The starting design is a helical minibinder of 86 residues, modelled against a beta-1,4-galactosyltransferase from an unclassified Candidatus Omnitrophota bacterium.

Starting design: GFQEFLEALLRILEGDDDDDEEAAEEIASLFQSMKHDKEARRFMQKLFKEVDFDDFLEVFEILFKRSEDSDEAQYLFDSLDEIVHV

Target: MIFITVGGGPFYGFNRLIEEIDRIAPALKEDVVVQKGCSTYEPKNLTSFRFLSFNTSVSYFKKANVVVGHAGAGTILLSRMLNKPFVAVPRSHEKKEIFDAHQLETAKRIESKEMVEVVYDIADTENAIRKSLLKINKTWPPSEGRQAAVKTIRNFLKKEKENK

Backbone model:
């Protein structure tokens, strides 16, 4: 199964992704399930839902061989936690898919990761999915750990207190 | 407020004392207040820009693992997908 998610936000659709997934779905030898949020496109070749509870979303992440999603930090985190290959399709501010350009920045930060494929041109989505399907038995590398994260946040807190 | 949120987060991250239920309740309360707190949203933007992305995710992974209540996990997930882009 391939799980596609655009996140739970109530204000922006992602028709560009949903349309491309619907177009390529017949060529994929996997069941395709889409959580489409506010997207108005009605897919013809796949199972779709508008919004899912967190628990139901986690169930689909667990069943997935590959997760395809917007470049939201929560979606990336859940893919990492559940050890899923992730295809990131950043929402575009220029296309009115999001209120600023932060998903493009996020995509650039994660594109070097082995478990991540970033799609900047929607036409590359099928190839990115096929590459990610080859990674089903791979794992996200361990992080540097809790102590490194704590040190970074402490340093940031000290700076914020000094900038009163 | 915002400083209380950061101190609670640090206590959880540093904790050898794993009173997860009390810490989880405090964080959930602070996250609820962040929806209308301009300072908290600006902090999340700065943290996201200044902290390595893996360290950022490690912090929130700890919070997700300590959150046994689906409502808290839902809130944390939504906040990451929405607040980080403010």
């Amino acid at each position: 199964m391939i799980f596609i998610t655009v996140g739970g936000g109530p204000f922006y659709g992602f028709n560009r992704l949903i349309e491309e997934i619907d177009r390529i779905a017949p060529a994929l030898k996997e069941d395709v399930v889409v959580q489409k949020g506010c997207s108005t496109y009605e897919p013809k070749n796949l199972t779709s839902f508008r919004f899912l509870s967190f628990n139901t979303s986690v169930s689909y992440f667990k069943k997935a061989n590959v997760v395809v999603g917007h470049a939201g930090a929560g979606t990336i985190l859940l893919s990492r936690m559940l050890n899923k290959p992730f295809v990131a399709v950043p929402r575009s501010h220029e296309k009115k898919e999001i209120f600023d350009a932060h998903q493009l920045e996020t995509a650039k930060r994660i594109e070097s990761k082995e478990m991540v494929e970033v799609v900047y041109d929607i036409a590359d989505t099928e190839n990115a999915i096929r590459k990610s399907l080859l990674k089903i038995n791979k794992t996200w590398p361990p992080s540097e750990g809790r102590q490194a994260a704590v040190k970074t946040i402490r340093n940031f807190l000290k700076k914020e207190k000094e900038n009163k | 407020g915002f400083q209380e949120f950061l101190e609670a987060l640090l206590r959880i991250l540093e904790g050898d004392d794993d009173d997860d239920e009390e810490a989880a309740e405090e964080i959930a309360s602070l996250f609820q207040s962040m929806k209308h707190d301009k300072e908290a949203r600006r902090f999340m933007q700065k943290l996201f820009k200044e902290v390595d992305f893996d360290d950022f995710l490690e912090v929130f992974e700890i919070l997700f693992k300590r959150s046994e209540d689906s409502d808290e996990a839902q809130y944390l997930f939504d906040s990451l997908d929405e607040i980080v882009h403010v």

Binder helices 1 and 3 lie along the target helix that runs from Gly145 to Lys161. Helices 4 and 5 cover a second patch, around target Phe54, Leu77, Arg80 and Met81, and the binder's tail reaches target His102. Every structure and outcome here is a computed prediction, and none comes from an assay.

## Candidate 1

Problem. Binder Phe64, in helix 4, rests on target Phe54 and Met81. Gln74, in helix 5, touches target Phe54 and hydrogen-bonds to its backbone. Do Phe64Ile and Gln74Pro make a worse binder?

Solution. No, it is predicted to bind better and becomes the best design so far. Ile64 keeps only target Met81, and Pro74 meets target Phe54 without the hydrogen bond. Compact nonpolar side chains may suit this patch, though neither change is tested alone.

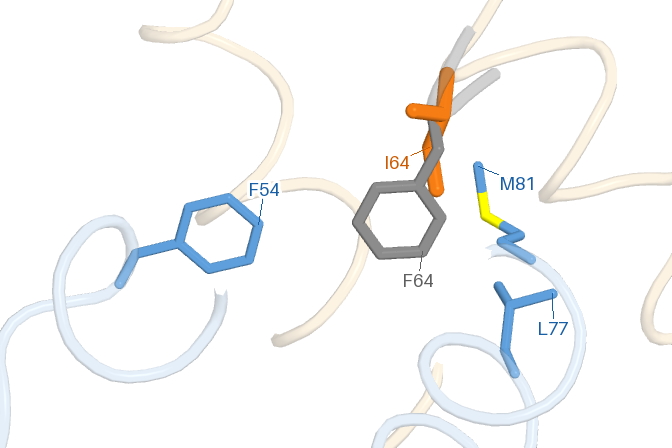
Phe64Ile beside target Phe54, Leu77 and Met81, with the old side chain gray, the new one orange and target residues blue. Here and below, any dashes link polar atoms that lie close in one sampled model; the text goes by what most predictions agree on, which may be fewer bonds.

## Candidate 2

Problem. Leu10, in helix 1, sits against target Val150, Ile153 and Arg154, and Phe43, in helix 3, against target Ile153 and Phe156. Do Leu10Asp and Phe43Val improve or worsen binding?

Solution. They worsen predicted binding and are dropped. Asp10 makes no lasting contact, and Val43 only grazes target Phe156 and Leu157. The likely cost is lost hydrophobic cover on the target helix.

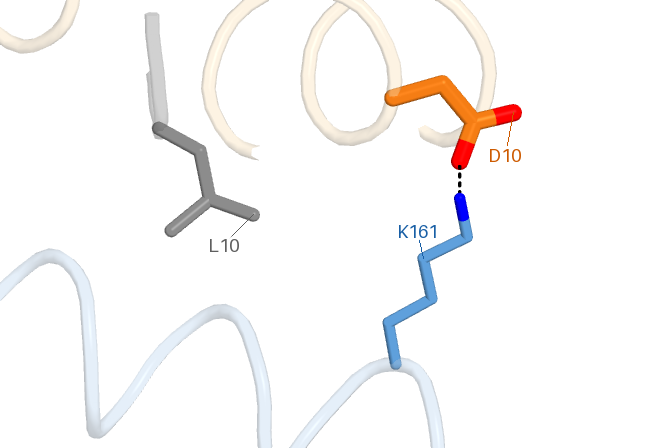
Leu10Asp near target Lys161, with the old binder overlaid on the new pose.

## Candidate 3

Problem. Lys46, in helix 3, lies on target Phe156, and Ile62, in helix 4, on target Arg146. Do Lys46Glu and Ile62Val compromise binding?

Solution. Yes, in the model they do, so neither is kept. Glu46 still touches target Phe156, but the shorter Val62 scarcely reaches target Arg146. Either that thinner packing or the charge reversal near target Glu160 could be responsible.

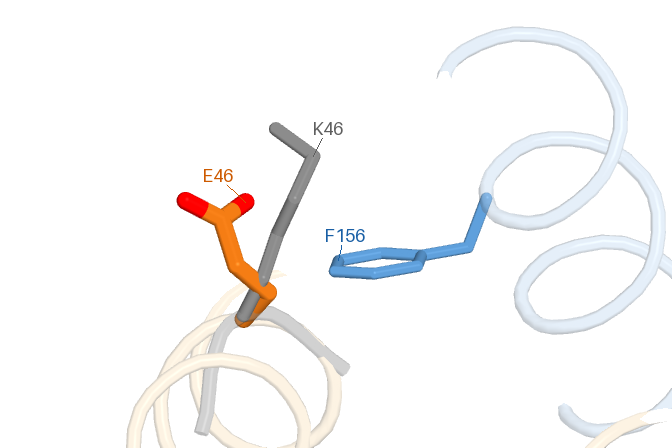
Lys46Glu beside target Phe156.

## Candidate 4

Problem. Binder Phe43 contacts target Ile153 and Phe156, while Leu47, Leu57 and Pro74 contact target Thr152, Leu77 and Phe54, respectively. Characterise the outcome of Phe43Ile, Leu47Thr, Leu57Phe and Pro74Gly.

Solution. Predicted binding is severely impaired, and the candidate is discarded. The model cannot place it reliably, so there are no new contacts to interpret. Disturbing nonpolar packing in three helices at once may be too much.

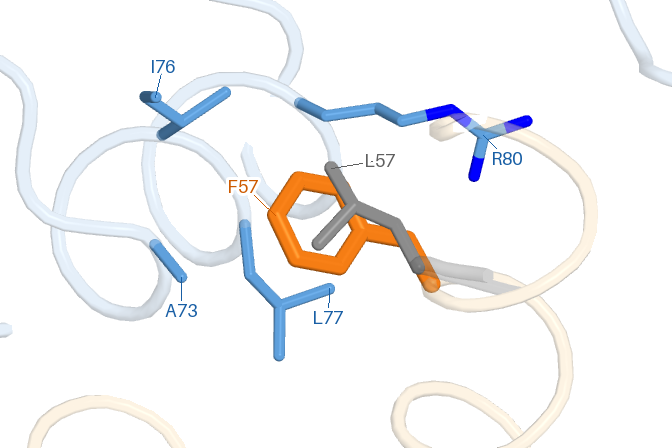
Leu57Phe with target Ala73, Ile76, Leu77 and Arg80.

## Candidate 5

Problem. Glu58, in helix 4, hydrogen-bonds to target Ser143 and the backbone of target Gly145 and Arg146. His85, in the tail, touches target Ile98, Phe99 and His102, hydrogen-bonding to the last. Should Glu58Asp and His85Lys go into affinity maturation?

Solution. Yes, they are predicted to boost binding and join the best design so far. Asp58 trades those hydrogen bonds for a salt bridge with target Arg80, which binder Leu57 now also touches. Lys85 retains target Phe99 and His102. The new charge pair is a plausible, though unisolated, source of the gain.

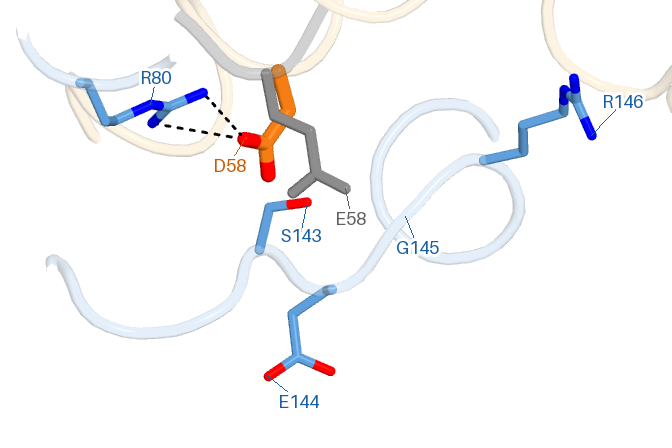
Glu58Asp among target Arg80, Ser143, Glu144, Gly145 and Arg146.

## Candidate 6

Problem. Leu10 covers target Val150, Ile153 and Arg154. Glu61, in helix 4, forms a salt bridge with target Arg80 and touches target Met81. Is it correct that the Leu10Gln, Glu61Phe variant outperforms the best design so far?

Solution. Incorrect; it is predicted to underperform badly and is rejected. No dependable pose emerges. Again a polar residue replaces Leu10, this time with a partner for target Arg80 also removed, and both losses may matter.

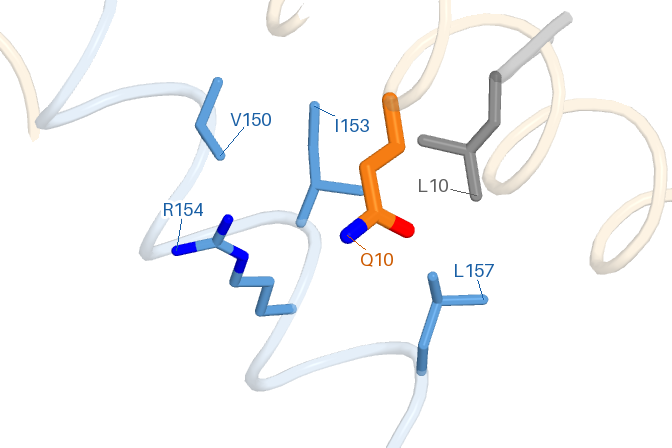
Leu10Gln with target Val150, Ile153, Arg154 and Leu157.

## Candidate 7

Problem. Binder Gly1, Gln3 and Val86, near the chain ends, have no stable target contacts. Asp81, in helix 5, hydrogen-bonds to the backbone of target Gly74. Is the binder worse after Gly1Ser, Gln3Leu, Asp81Asn and Val86Asn?

Solution. No, it is expected to bind better, and all four changes are carried forward. Ser1 stays free and Asn81 preserves the hydrogen bond. Leu3 leans on target Glu160, and Asn86 makes a backbone hydrogen bond with target Asp100. Binder Glu7 also pairs with target Lys161, and Asp58 bonds to the backbone of target Gly145. Securing both ends of the interface may explain the improvement.

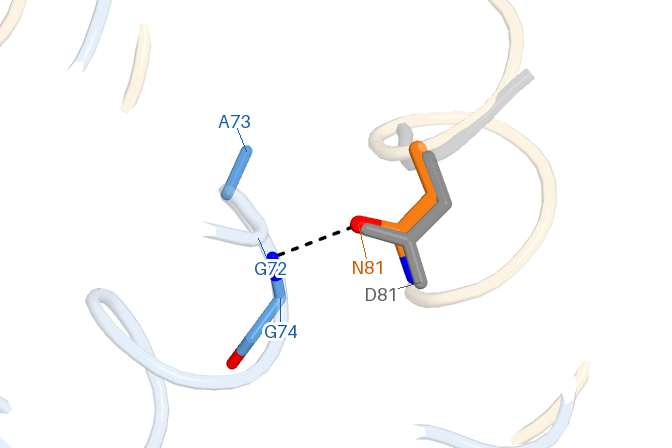
Asp81Asn beside target Gly72, Ala73 and Gly74.

## Candidate 8

Problem. Leu6, in helix 1, meets target Leu157, and Ile62 meets target Arg146. Do Leu6Trp and Ile62Glu improve or worsen binding?

Solution. The prediction worsens, so both are left behind. Trp6 spreads over target Ile153, Phe156 and Leu157, while Glu62 hydrogen-bonds to target Ser143 and touches target Gly145, Arg146 and Ala149. However, binder Leu3 and Glu7 lose their partners, and Glu50 sits near the like-charged target Glu160. The bulky tryptophan may displace the start of helix 1.

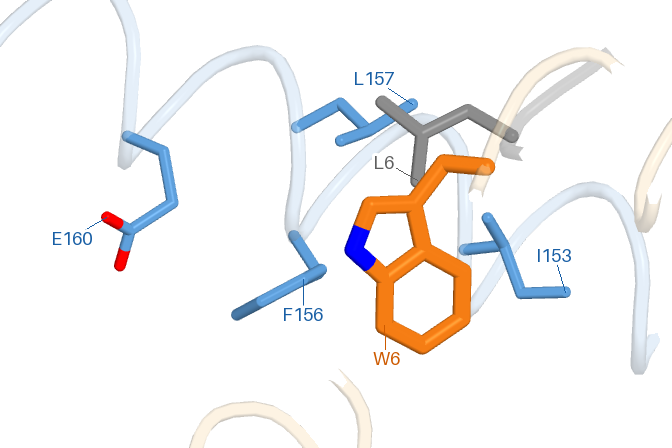
Leu6Trp with target Ile153, Phe156, Leu157 and Glu160.

## Candidate 9

Problem. Binder Leu3 touches target Glu160, and Lys85 touches target His102. Do Leu3Glu and Lys85Ala compromise binding?

Solution. Yes, the predicted loss is large, and neither is adopted. Glu3 has no settled contact, perhaps because target Glu160 repels it. Ala85 still meets target His102. Binder Asp17 gains a salt bridge with target Arg146, but Phe43 and Leu47 lose target Ile153 and Thr152, suggesting a shifted pose.

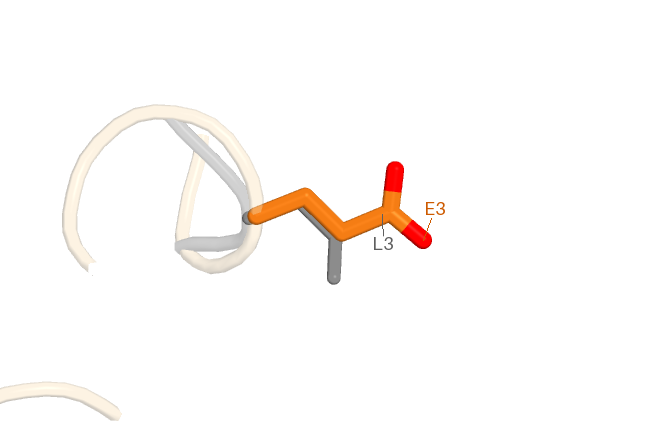
Leu3Glu, with the old binder overlaid on the new pose and no target residue near enough to draw.

## Candidate 10

Problem. Phe53, in helix 4, nestles among target Ala73, Ile76, Thr106, Arg109 and Ile110. Binder Leu3, Ile62 and Pro74 touch target Glu160, Arg146 and Phe54, respectively. Characterise the outcome of Leu3Asn, Phe53Tyr, Ile62Gln and Pro74Phe.

Solution. Predicted binding is impaired, and the changes are set aside. Asn3 only brushes the target, Tyr53 loses target Ala73, and binder Glu7 loses its salt bridge. Gln62 adds a hydrogen bond to target Arg146, and Phe74 stays on target Phe54. Added polarity at three packing positions may be the cost.

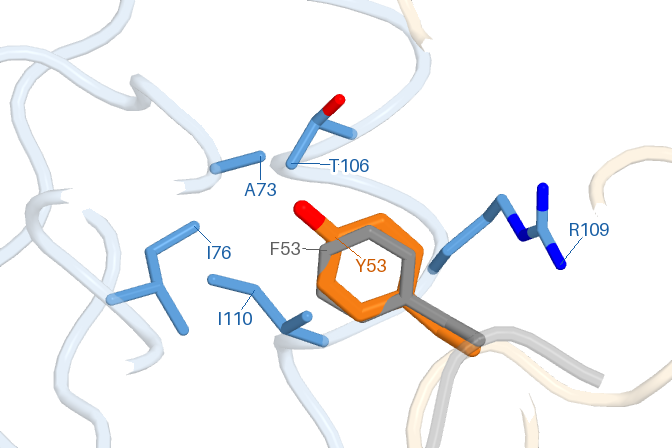
Phe53Tyr among target Ala73, Ile76, Thr106, Arg109 and Ile110.

## Candidate 11

Problem. Leu13, in helix 1, touches target Val150 and makes a backbone hydrogen bond with target Arg146. Leu47 lies on target Thr152 and Ile153. Should Leu13Tyr and Leu47Met go into affinity maturation?

Solution. No, they undermine modelled binding. Tyr13 keeps the hydrogen bond but exchanges target Val150 for Arg146, Ala149 and Ile153, while Met47 adds target Ala149. Binder Glu7, Asp58 and Ile62 each lose an interaction, so the larger ring and longer chain may crowd their neighbours.

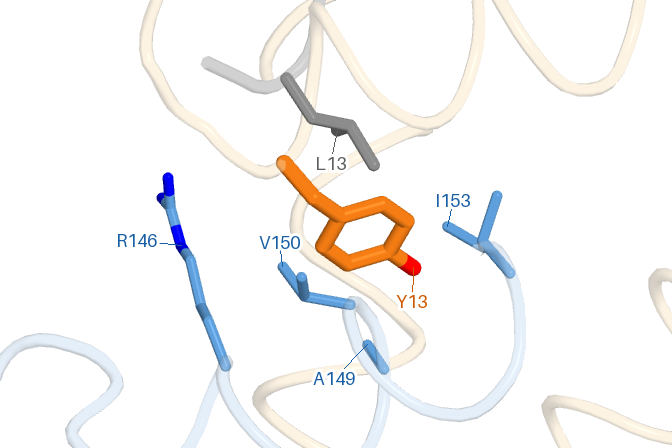
Leu13Tyr with target Arg146, Ala149, Val150 and Ile153.

## Candidate 12

Problem. Binder Asp17, in a loop, has no regular target partner, and Lys46 lies on target Phe156. Is it correct that the Asp17Glu, Lys46Phe variant outperforms the best design so far?

Solution. Incorrect; predicted performance is on par, and the best design so far stands. Glu17 remains unengaged. Phe46 touches target Thr152 as well as Phe156, but the ring apparently offers little beyond lysine's nonpolar stem.

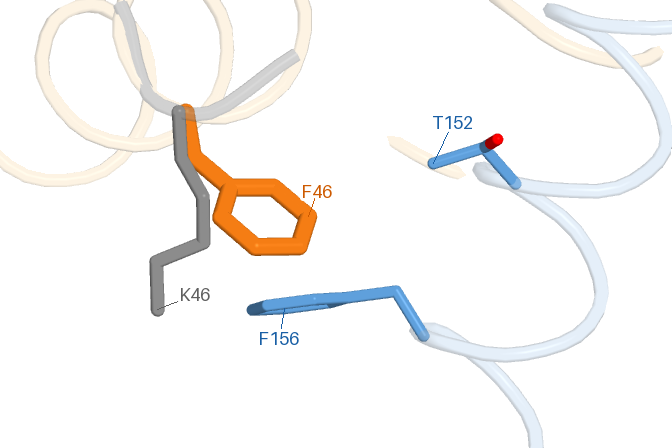
Lys46Phe beside target Thr152 and Phe156.

## Candidate 13

Problem. Binder Lys46 contacts target Phe156, and Pro74 contacts target Phe54. Is the binder worse after Lys46Phe and Pro74Arg?

Solution. No, it is computed to bind about the same, and the changes are not retained. Both new residues keep the old partners. Position 74 seems not to require proline, perhaps because arginine's long chain can also lie against target Phe54.

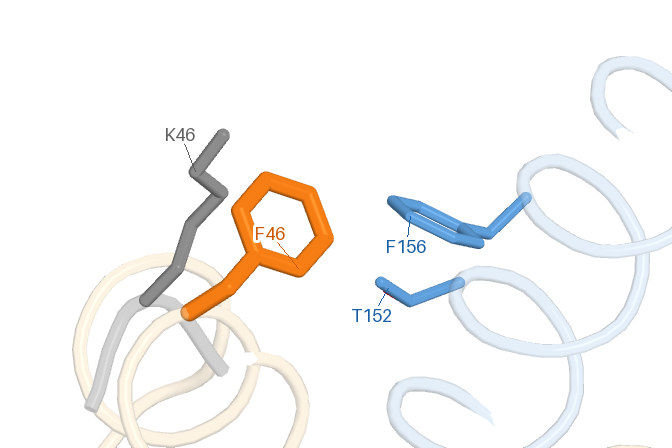
Lys46Phe with target Thr152 and Phe156.

## Candidate 14

Problem. Ile62 touches target Arg146. Phe77, in helix 5, sits among target Phe54, Gly74, Leu77 and Leu78. Do Ile62Leu and Phe77Leu improve or worsen binding?

Solution. Neither; the prediction is neutral, so nothing is replaced. Leu62 holds target Arg146, and the binder's new Leu77 keeps all but target Leu77. Leucine seems to supply enough hydrophobic bulk at both sites.

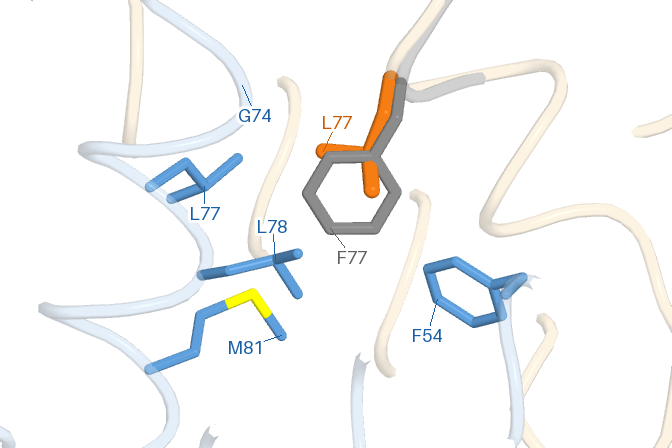
Phe77Leu among target Phe54, Gly74, Leu77, Leu78 and Met81.

## Candidate 15

Problem. Lys46 rests on target Phe156, while Val59, in helix 4, just skims target Ala149. Do Lys46Phe and Val59Thr compromise binding?

Solution. No, predicted binding matches the best design so far, which stays. Phe46 reaches target Thr152 and Phe156, and Thr59 is as marginal as the valine. Position 59 probably contributes too little for the added hydroxyl to matter.

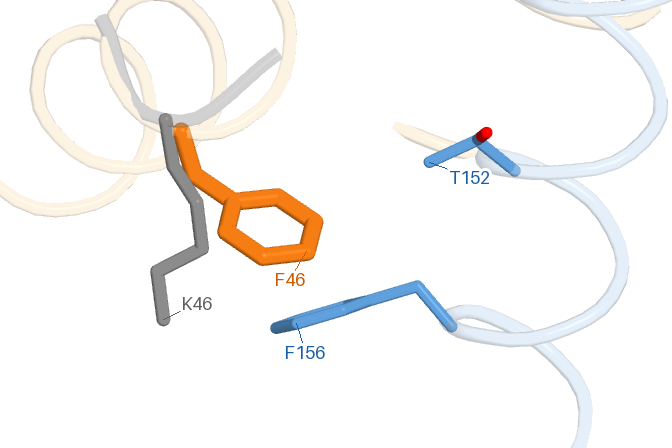
Lys46Phe next to target Thr152 and Phe156.

## Candidate 16

Problem. Binder Glu7 touches target Leu157 and pairs with target Lys161. Leu47 meets target Thr152 and Ile153, Glu50 meets target Phe156, and Phe77 meets target Phe54, Gly74, Leu77 and Leu78. Characterise the outcome of Glu7Ile, Leu47Ile, Glu50Met and Phe77Ile.

Solution. Predicted binding is impaired, and the candidate is dropped. Ile7, Ile47 and Met50 all lose steady contact, and Ile77 keeps only target Phe54 and Leu78. The lost salt bridge and looser packing probably both contribute.

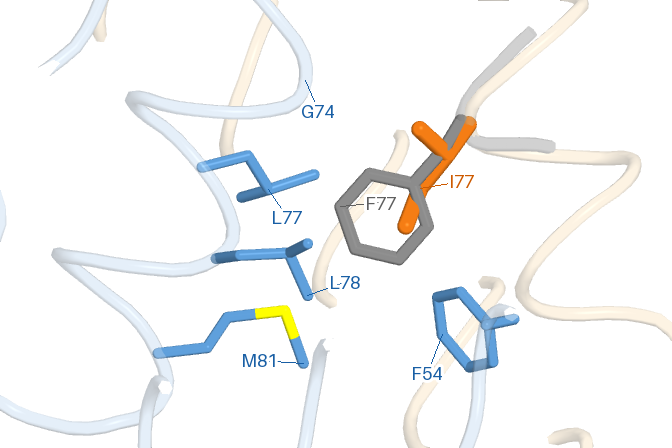
Phe77Ile among target Phe54, Gly74, Leu77, Leu78 and Met81.

## What the target wants

The best design overall is candidate 7, with a confidently modelled interface and far better predicted binding than the start. It carries Gly1Ser, Gln3Leu, Glu58Asp, Phe64Ile, Gln74Pro, Asp81Asn, His85Lys and Val86Asn.

Final design: SFLEFLEALLRILEGDDDDDEEAAEEIASLFQSMKHDKEARRFMQKLFKEVDFDDFLDVFEILIKRSEDSDEAPYLFDSLNEIVKN

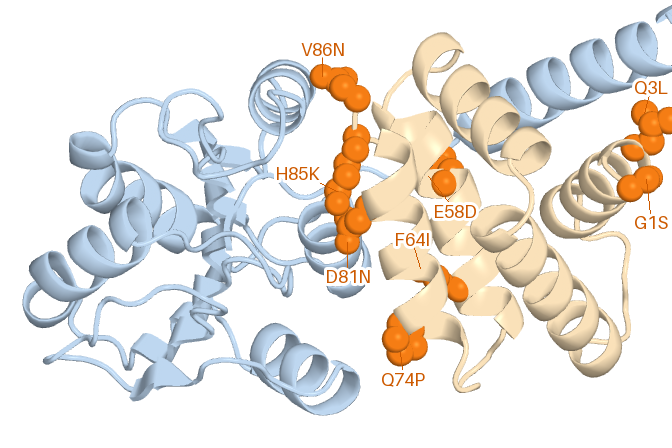
The final complex, with the target pale blue, the binder pale orange and side chains that differ from the start as orange spheres.

Because the changes come in groups, single-position preferences are inferences. The predictions favor hydrophobic cover along target Val150 to Leu157, from binder Leu6, Leu10, Leu13, Phe43 and Leu47, with Leu3 beside target Glu160. On the other patch they favor Phe53 against target Ile76 and Ile110, Leu57 on target Leu77, Ile64 on target Met81, and phenylalanine or leucine at 77 against target Phe54. Isoleucine or leucine at 62 suits target Arg146.

Around this packing, they favor acidic residues at binder positions 54, 58 and 61 facing target Arg80, and at 7 and 14 facing target Lys161 and Arg154. The tail is best left engaging target Asp100 and His102. Binder position 46 tolerates lysine or phenylalanine, and 74 proline or arginine.

The predictions argue against polar residues at binder positions 10 and 62, smaller ones at 43, large aromatics at 6 and 13, replacing Leu47, and new acids at 3 or 46. Extra contacts at one position are a poor guide when neighbouring residues lose theirs.